# Tuning a minibinder against an HPr family protein

The target is an HPr family phosphocarrier protein from Pasteurellaceae.

Target sequence: MANLLDPQCQQQLLNGSATQVVAALQGKVEEVPATANTTASATSTASATEGQLEATFTIKNEHGLHARPSAVLINEVKKYKSTIQVKNIDRDTGFVNAKSLMKVVGLGTTKGQRLCFIAQGEDAEQALKGIGEAINAGLGE

Starting minibinder sequence: SDDDEEAAELIRLIRENPDLTEEEKREILKYLRELKERDPEAHRRFVKDFLENFEEIVRILKEARRRENG

The two are predicted to dock like this:
């Protein structure tokens, strides 16, 4: 008896929005079990998370998110109108406002730790992409 | 000591800077106090880093504030 679902990653997009594209670009989306099947049925068209995207990035800065790289990060975050929150997965923090320098610094992020960003709004996709690019570029370091 | 002098200089620069809002000043100074109590070595590194990049950090905060307000 097989209770293992084969996740086919096809359940997204029922909203016709491009917001799920960012998750696919991360390549690590939890792969919703697409066998939730596209029941093209309208019932699931009202996804409550339609404008909310999530992405995780690893901090590479040798000394973590100290003051300057944190400032560079929030400057990138503030380019977007979306509501953006961030937590440090490896320290098991709660989400904080990613547009606040002190909240970001307060996550205590060190080299190699992972930050999870949640963005909600019309530019959420662009926000997560820009944040990821900034982090991968080293946040000015 | 040099560490105490750097912390005092940063506090003065923050308090006297016309480009920081009063809310920003309060948040930064509060964080400095709390960090010093919690982790004095992290406080020292934070102070040195902030001092070395003071003008850029303030400019970034000012720019970010303008973006937020439109």
């Amino acid at each position: 008896m097989a209770n293992l679902l084969d996740p086919q990653c096809q359940q997204q997009l029922l909203n016709g929005s491009a917001t799920q594209v960012v998750a696919a670009l991360q390549g690590k989306v939890e792969e919703v079990p697409a066998t939730a099947n596209t029941t093209a049925s309208a019932t699931s068209t009202a996804s409550a998370t339609e404008g909310q995207l999530e992405a995780t990035f690893t901090i590479k800065n040798e000394h973590g998110l100290h003051a300057r790289p944190s400032a560079v990060l929030i400057n990138e975050v503030k380019k977007y109108k979306s509501t953006i929150q961030v937590k440090n997965i490896d320290r098991d923090t709660g989400f904080v406002n990613a547009k606040s320098l002190m909240k970001v610094v307060g996550l205590g992020t060190t080299k190699g730790q992972r930050l999870c960003f949640i963005a909600q709004g019309e530019d959420a996709e662009q926000a997560l992409k820009g944040i990821g690019e900034a982090i991968n570029a080293g946040l000015g370091e | 000591s040099d560490d105490d002098e750097e912390a005092a200089e940063l506090i003065r620069l923050i308090r006297e800077n016309p480009d920081l809002t009063e809310e920003e000043k309060r948040e930064i100074l509060k964080y400095l106090r709390e960090l010093k109590e919690r982790d004095p070595e992290a406080h020292r590194r934070f102070v040195k880093d902030f001092l070395e990049n003071f003008e850029e950090i303030v400019r970034i905060l000012k720019e970010a504030r303008r973006r937020e307000n439109g």

All structures here are computed, not measured, so read every effect on binding as a prediction.

## 1. E68->W

E68->W is predicted to weaken binding. In the starting design, this glutamate on the binder's third helix forms a salt bridge with the target's K78. Tryptophan trades the negative charge for a bulky ring, and the mutant cannot be placed reliably on the target. Either the lost charge or the added size could be responsible, and the starting design remains the current lead.

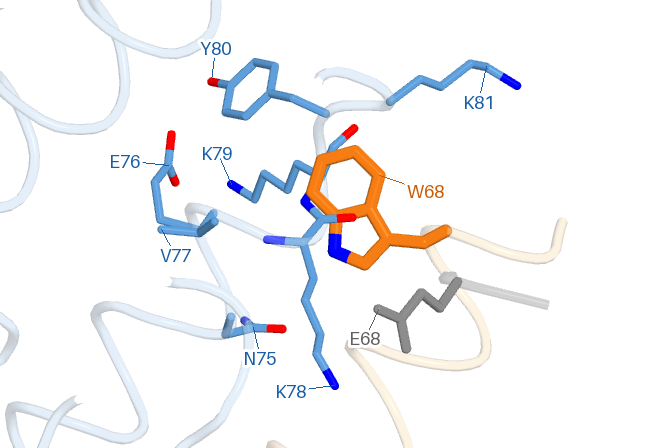
E68->W overlaid on the earlier design's pose near target K78 and K79, with the old side chain gray, the new one orange and target residues blue. These views use one predicted model apiece and draw its polar contacts as dashes; only those that persist from model to model count as bonds in the text.

## 2. T21->S

With T21->S, the design is a better predicted binder. The substitution removes a methyl group from a binder loop while keeping the hydroxyl. Neither threonine nor serine makes lasting contact with the target, so the contacts do not explain the gain. S21 joins the current lead.

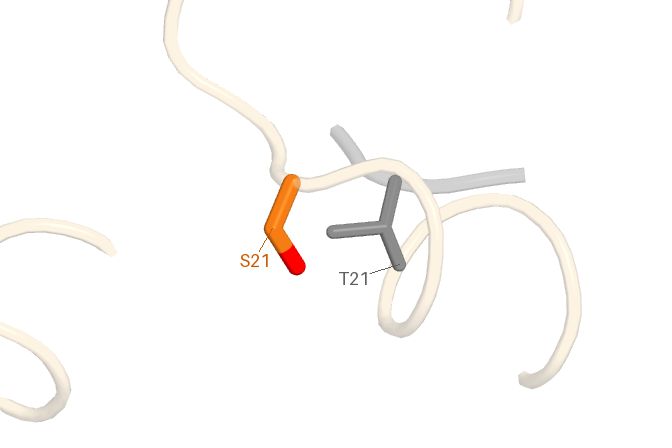
T21->S, with no target residue near enough to show.

## 3. A64->L + R67->Y

Together, A64->L + R67->Y make a much poorer predicted binder. Both positions are on the binder's third helix. A64 rests against the target's N75 and hydrogen-bonds to it through the backbone, while R67 lies against the target's K79, putting like charges close together.

Tyrosine removes that charge pairing, but the mutant has no dependable modeled pose. Leucine may crowd a spot that suits alanine, although the effects of the two substitutions cannot be separated. Neither is kept.

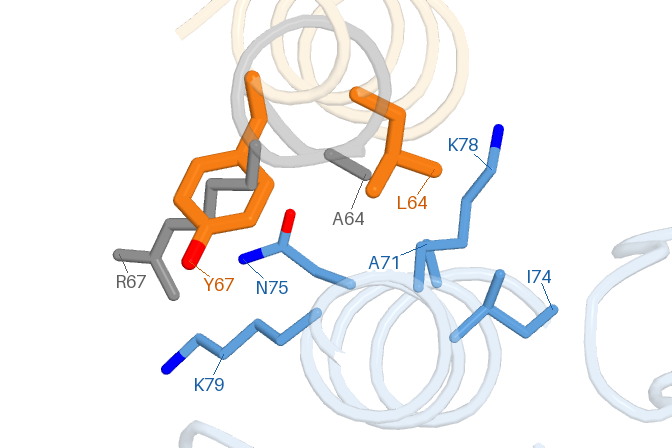
A64->L + R67->Y beside target N75, K78 and K79.

## 4. E52->A

E52->A is predicted to strengthen binding. Position 52, on the binder's third helix, has no consistent target contact with either side chain. Nearby, however, the binder's F50 gains contact with the target's A67. Alanine favors helices and might help this stretch settle against the target, though any such effect would be indirect. The current lead now carries S21 and A52.

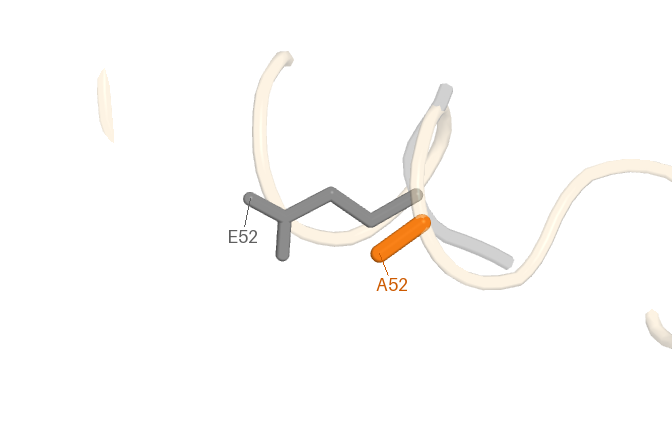
E52->A, with no target residue within drawing range.

## 5. I28->F

Predicted binding weakens sharply with I28->F. The isoleucine, on the binder's second helix, sits against the target's M102, and phenylalanine does the same. Since the contact survives, it does not account for the loss. One possibility is that a broad, rigid ring fits this space less well than a branched side chain, even though both are hydrophobic. I28 stays.

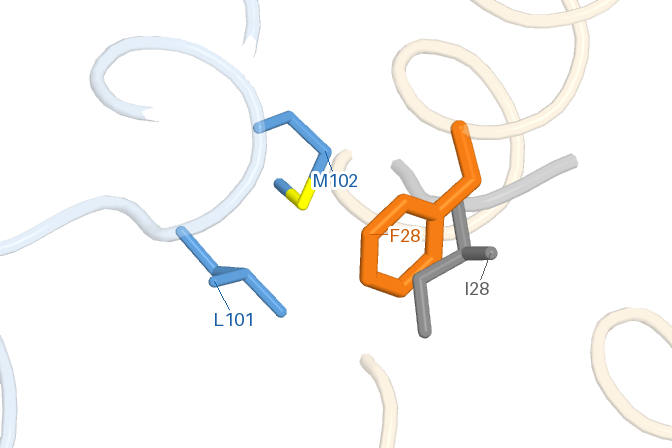
I28->F next to target L101 and M102.

## 6. A64->Y

The A64->Y mutant is a far poorer predicted binder. The binder's alanine nestles against the target's N75, whereas the tyrosine version yields no trustworthy arrangement of the complex. This time position 64 changes alone, so the loss belongs to it. The likely reading is that the third helix passes too close to the target here to admit a large side chain. The current lead keeps A64.

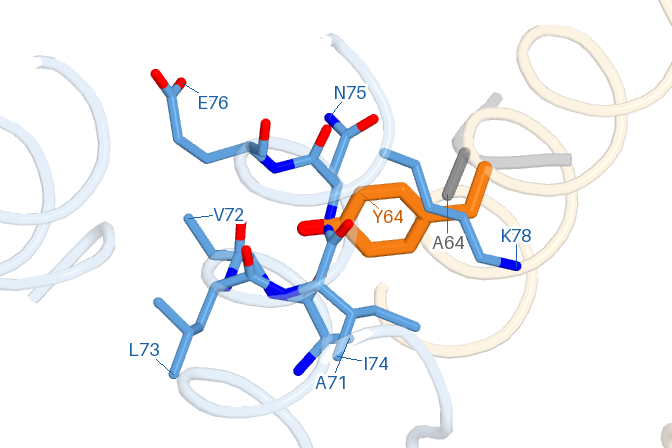
A64->Y overlaid on the earlier design's pose near target I74, N75 and K78.

## 7. E68->A

E68->A gives a poorer predicted binder. Alanine still touches the target's K78 but cannot form the glutamate's salt bridge, and the binder's neighboring R67 loses a hydrogen bond to the target's N75. Both a large and a small uncharged residue have now done worse at binder position 68, which suggests that the negative charge itself matters. The glutamate is retained.

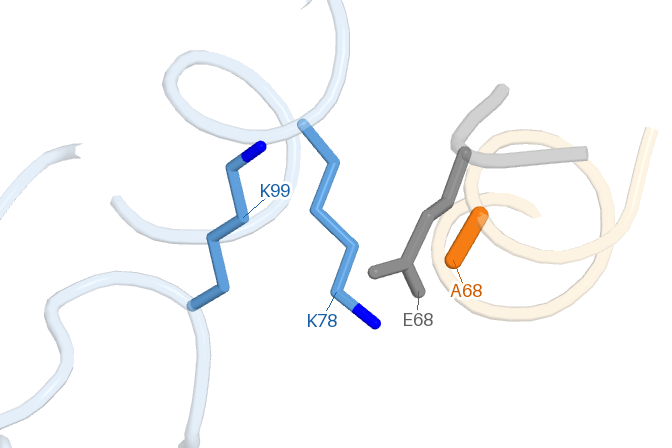
E68->A with target K78 and K99.

## 8. D49->M

D49->M is predicted to weaken binding greatly. In the current lead, this aspartate on the third helix lies against the target's loop residue H66 and hydrogen-bonds both to it and to the backbone of target A67. Methionine's nonpolar side chain is a poor substitute for those bonds, and the modeled pose becomes uncertain. The site appears to favor a polar group, so D49 remains.

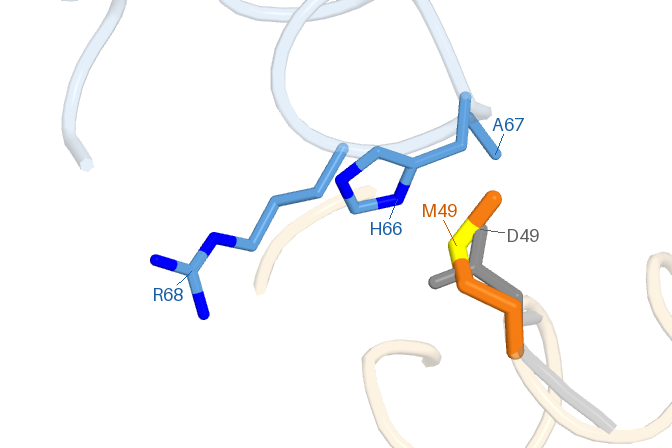
D49->M overlaid on the earlier design's pose beside target H66, A67 and R68.

## 9. E56->M

Swapping in methionine with E56->M yields a much poorer predicted binder. The glutamate, midway along the third helix, lies against the target's R68 and forms a salt bridge with it. Methionine only grazes target R68 and V72.

Other contacts shift too. Binder F46 and D49 gain contact with target A67, and D49 hydrogen-bonds to the backbone of target R68. Meanwhile, binder F46, I57 and I60 lose their contacts with target M102, R68 and V72, respectively. An acid at position 56 may help hold the helix in place, and the substitution is dropped.

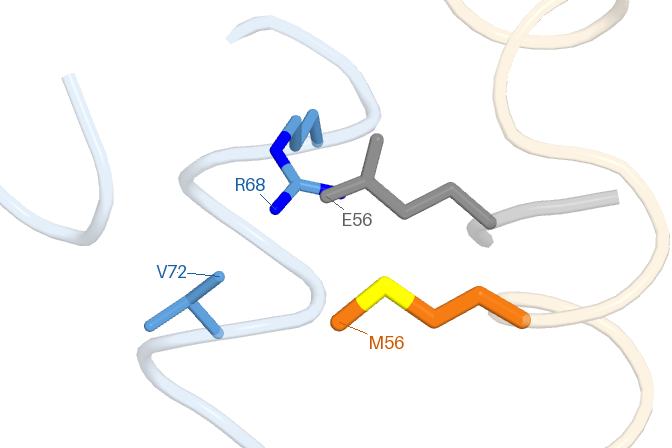
E56->M near target R68 and V72.

## 10. F46->V

A large drop in predicted binding follows F46->V. From the third helix, the binder's phenylalanine reaches the target's M102 and V105, a hydrophobic patch well suited to an aromatic ring. Valine is also hydrophobic but makes no sustained target contact, presumably because it is too short to span the gap. The current lead holds on to F46.

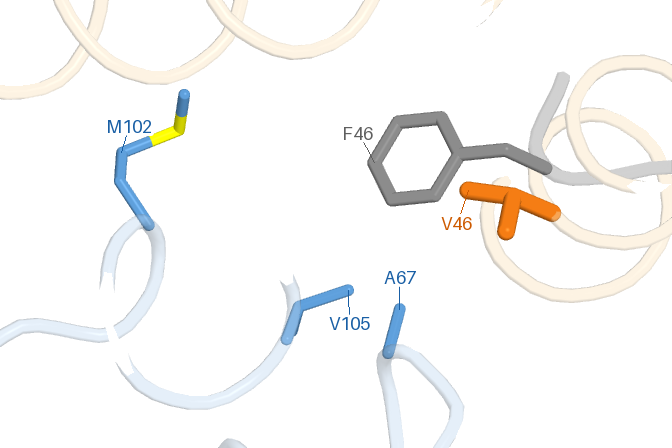
F46->V facing target A67, M102 and V105.

## 11. N53->D

The N53->D mutant is a better predicted binder. Both side chains lie against the target's R68 from the third helix, but aspartate adds a negative charge with almost no change in shape. Attraction to the arginine is a plausible explanation, although no salt bridge appears at position 53 in this model.

The gain comes even as the binder's D49 loses its hold on target H66 and its hydrogen bond to the target A67 backbone. D53 joins S21 and A52 in the current lead.

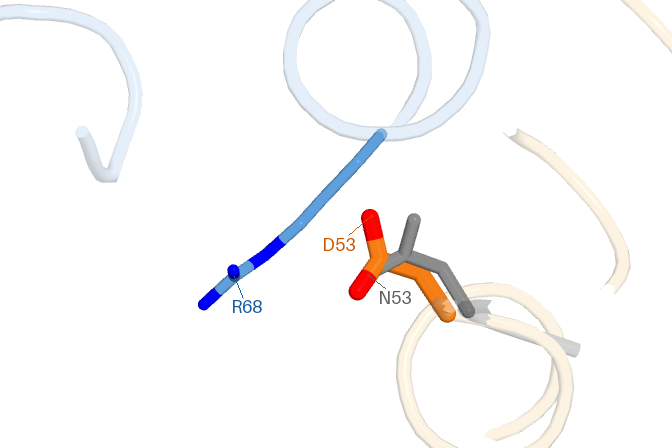
N53->D beside target R68.

## 12. E27->L + A64->K

E27->L + A64->K is predicted to weaken binding severely. E27, on the binder's second helix, only brushes the target's S100 and M102. On the third helix, A64 has its close contact and backbone hydrogen bond with target N75. With both replaced, no convincing pose emerges.

Lysine brings length and a positive charge near the target's K78, and the result agrees with the earlier signs that position 64 needs to be small. The leucine's own effect is unknown, and neither substitution is carried forward.

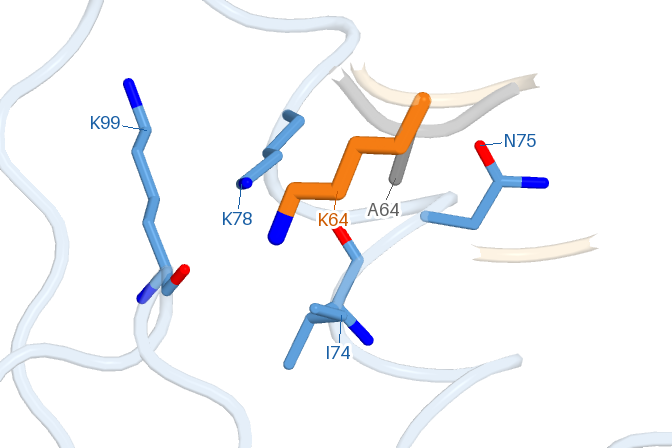
A64->K overlaid on the earlier design's pose near target I74, N75, K78 and K99.

## 13. E56->D + R67->A

The pair E56->D + R67->A is predicted to strengthen binding. In the current lead, the binder's E56 touches the target's R68 but no longer forms a salt bridge, and the shorter aspartate restores one. At binder position 67, alanine gives up a hydrogen bond to target N75 but removes a positive charge from beside target K79. It makes only glancing contact with target N75, K78 and K79.

Either substitution could supply the gain, which comes despite the binder's R59 now lying near the similarly charged target R68. Both enter the current lead.

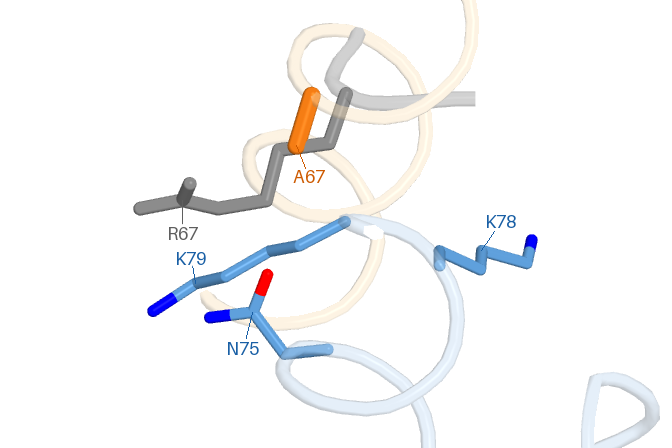
R67->A alongside target N75, K78 and K79.

## 14. D56->Y

D56->Y makes the design a poorer predicted binder. Tyrosine lies against the target's R68 and V72 but forfeits the salt bridge, and the binder's I60 loses contact with V72.

There are compensations. Binder D53 forms a salt bridge with target R68, D49 regains its hydrogen bond to the target A67 backbone, A64 touches target K78, and R59 no longer sits close to R68. The net loss suggests, as methionine did, that position 56 is better served by an acid, so D56 stays.

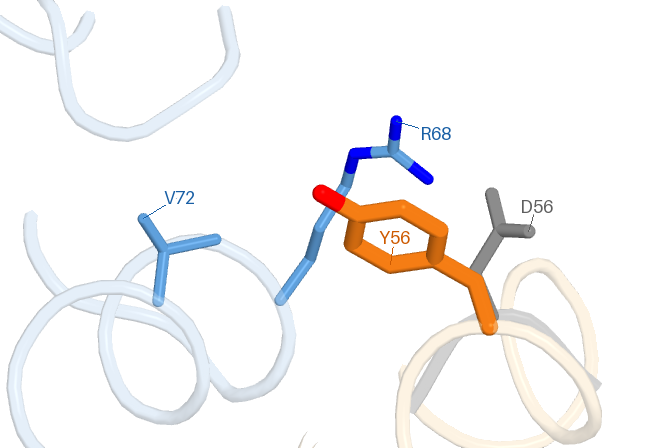
D56->Y with target R68 and V72.

## 15. D49->Q

D49->Q leaves predicted binding essentially unchanged. In the current lead, the binder's aspartate only skims the target's H66, and the longer glutamine makes fuller contact without a clear benefit. A negative charge therefore seems dispensable here. Glutamine's polarity may explain why it is tolerated where methionine was not, though methionine was tried when D49 still made its hydrogen bonds. The current lead keeps the aspartate.

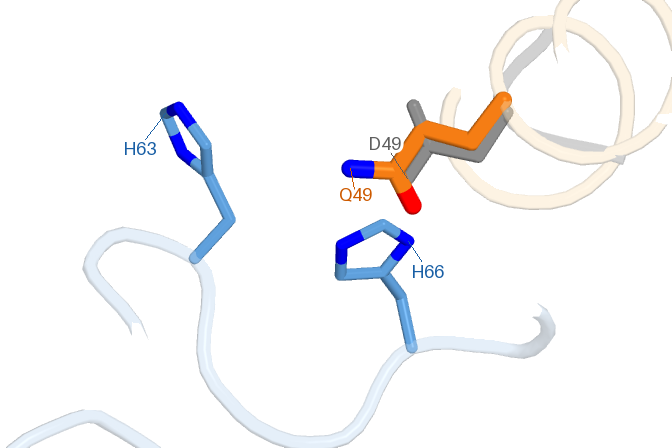
D49->Q near target H63 and H66.

## 16. I60->V

I60->V results in a far poorer predicted binder. Valine is just one carbon smaller and touches the same target residues from the third helix: A71, V72 and N75. Elsewhere, the binder's D56 loses its close packing against target R68. These changes only partly explain so large a loss, but isoleucine may fill the space between the helices more snugly. I60 is kept.

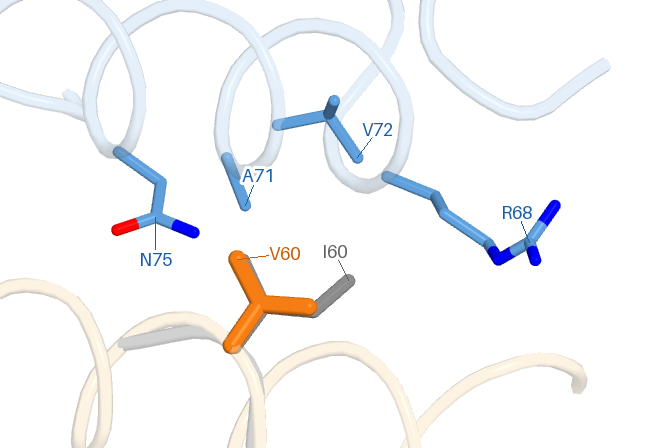
I60->V against target A71, V72 and N75, with R68 nearby.

## 17. Y31->L + L61->Y

With Y31->L + L61->Y, predicted binding is much weaker. Y31 on the binder's second helix covers the target's M102 and V105, while L61 on the third meets target I74 and L101. The mutant cannot be positioned on the target with any certainty. Leucine may cover too little at one site, or tyrosine may overfill the other, but the pair cannot be disentangled. Both are set aside.

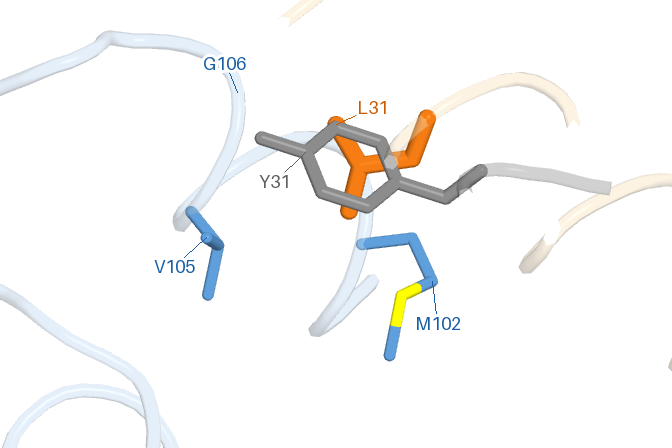
Y31->L beside target M102, V105 and G106.

## The final design

The best design carries T21->S + E52->A + N53->D + E56->D + R67->A. It is a far better predicted binder than the starting design, and its interface is modeled with confidence.

Final sequence: SDDDEEAAELIRLIRENPDLSEEEKREILKYLRELKERDPEAHRRFVKDFLADFEDIVRILKEARRAENG

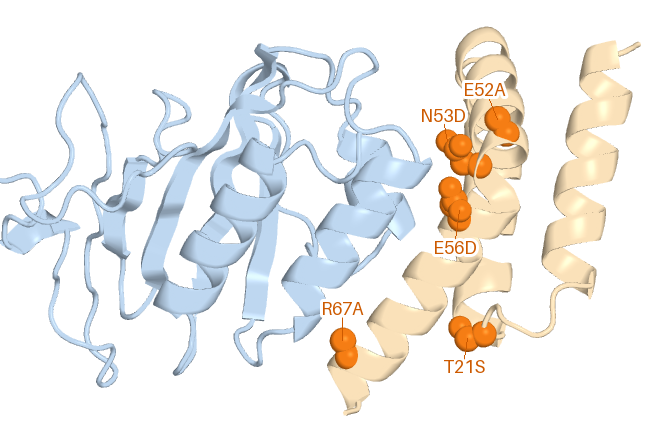
The final complex, with the target pale blue, the binder pale orange and side chains that differ from the start as orange spheres.

## What this target wants

The predictions favor closely fitted hydrophobic side chains across the middle of the interface. Binder I28, Y31 and F46 cover the target's M102, with the two aromatics also reaching V105. Binder F50 and I57 meet target A67, I60 sits on target A71, V72 and N75, and L61 meets target I74 and L101. Single substitutions support isoleucine at 28 and 60 and a large ring at 46, while the case for the others rests mainly on their modeled contacts.

Around that core, the predictions favor acids facing the target's basic residues: binder D53 and D56 at target R68, and binder E68 at target K78. Binder position 64 appears to need a small residue against target N75, and position 49 accepts aspartate or glutamine. Alanine at binder position 67 avoids like charges near target K79, though its benefit was never isolated. S21 and A52 help without steady target contact.

The changes to avoid, by these predictions, are bulk at binder position 64, a phenylalanine at 28, shrinking F46 or I60, a methionine at 49, and removing the negative charge at 56 or 68.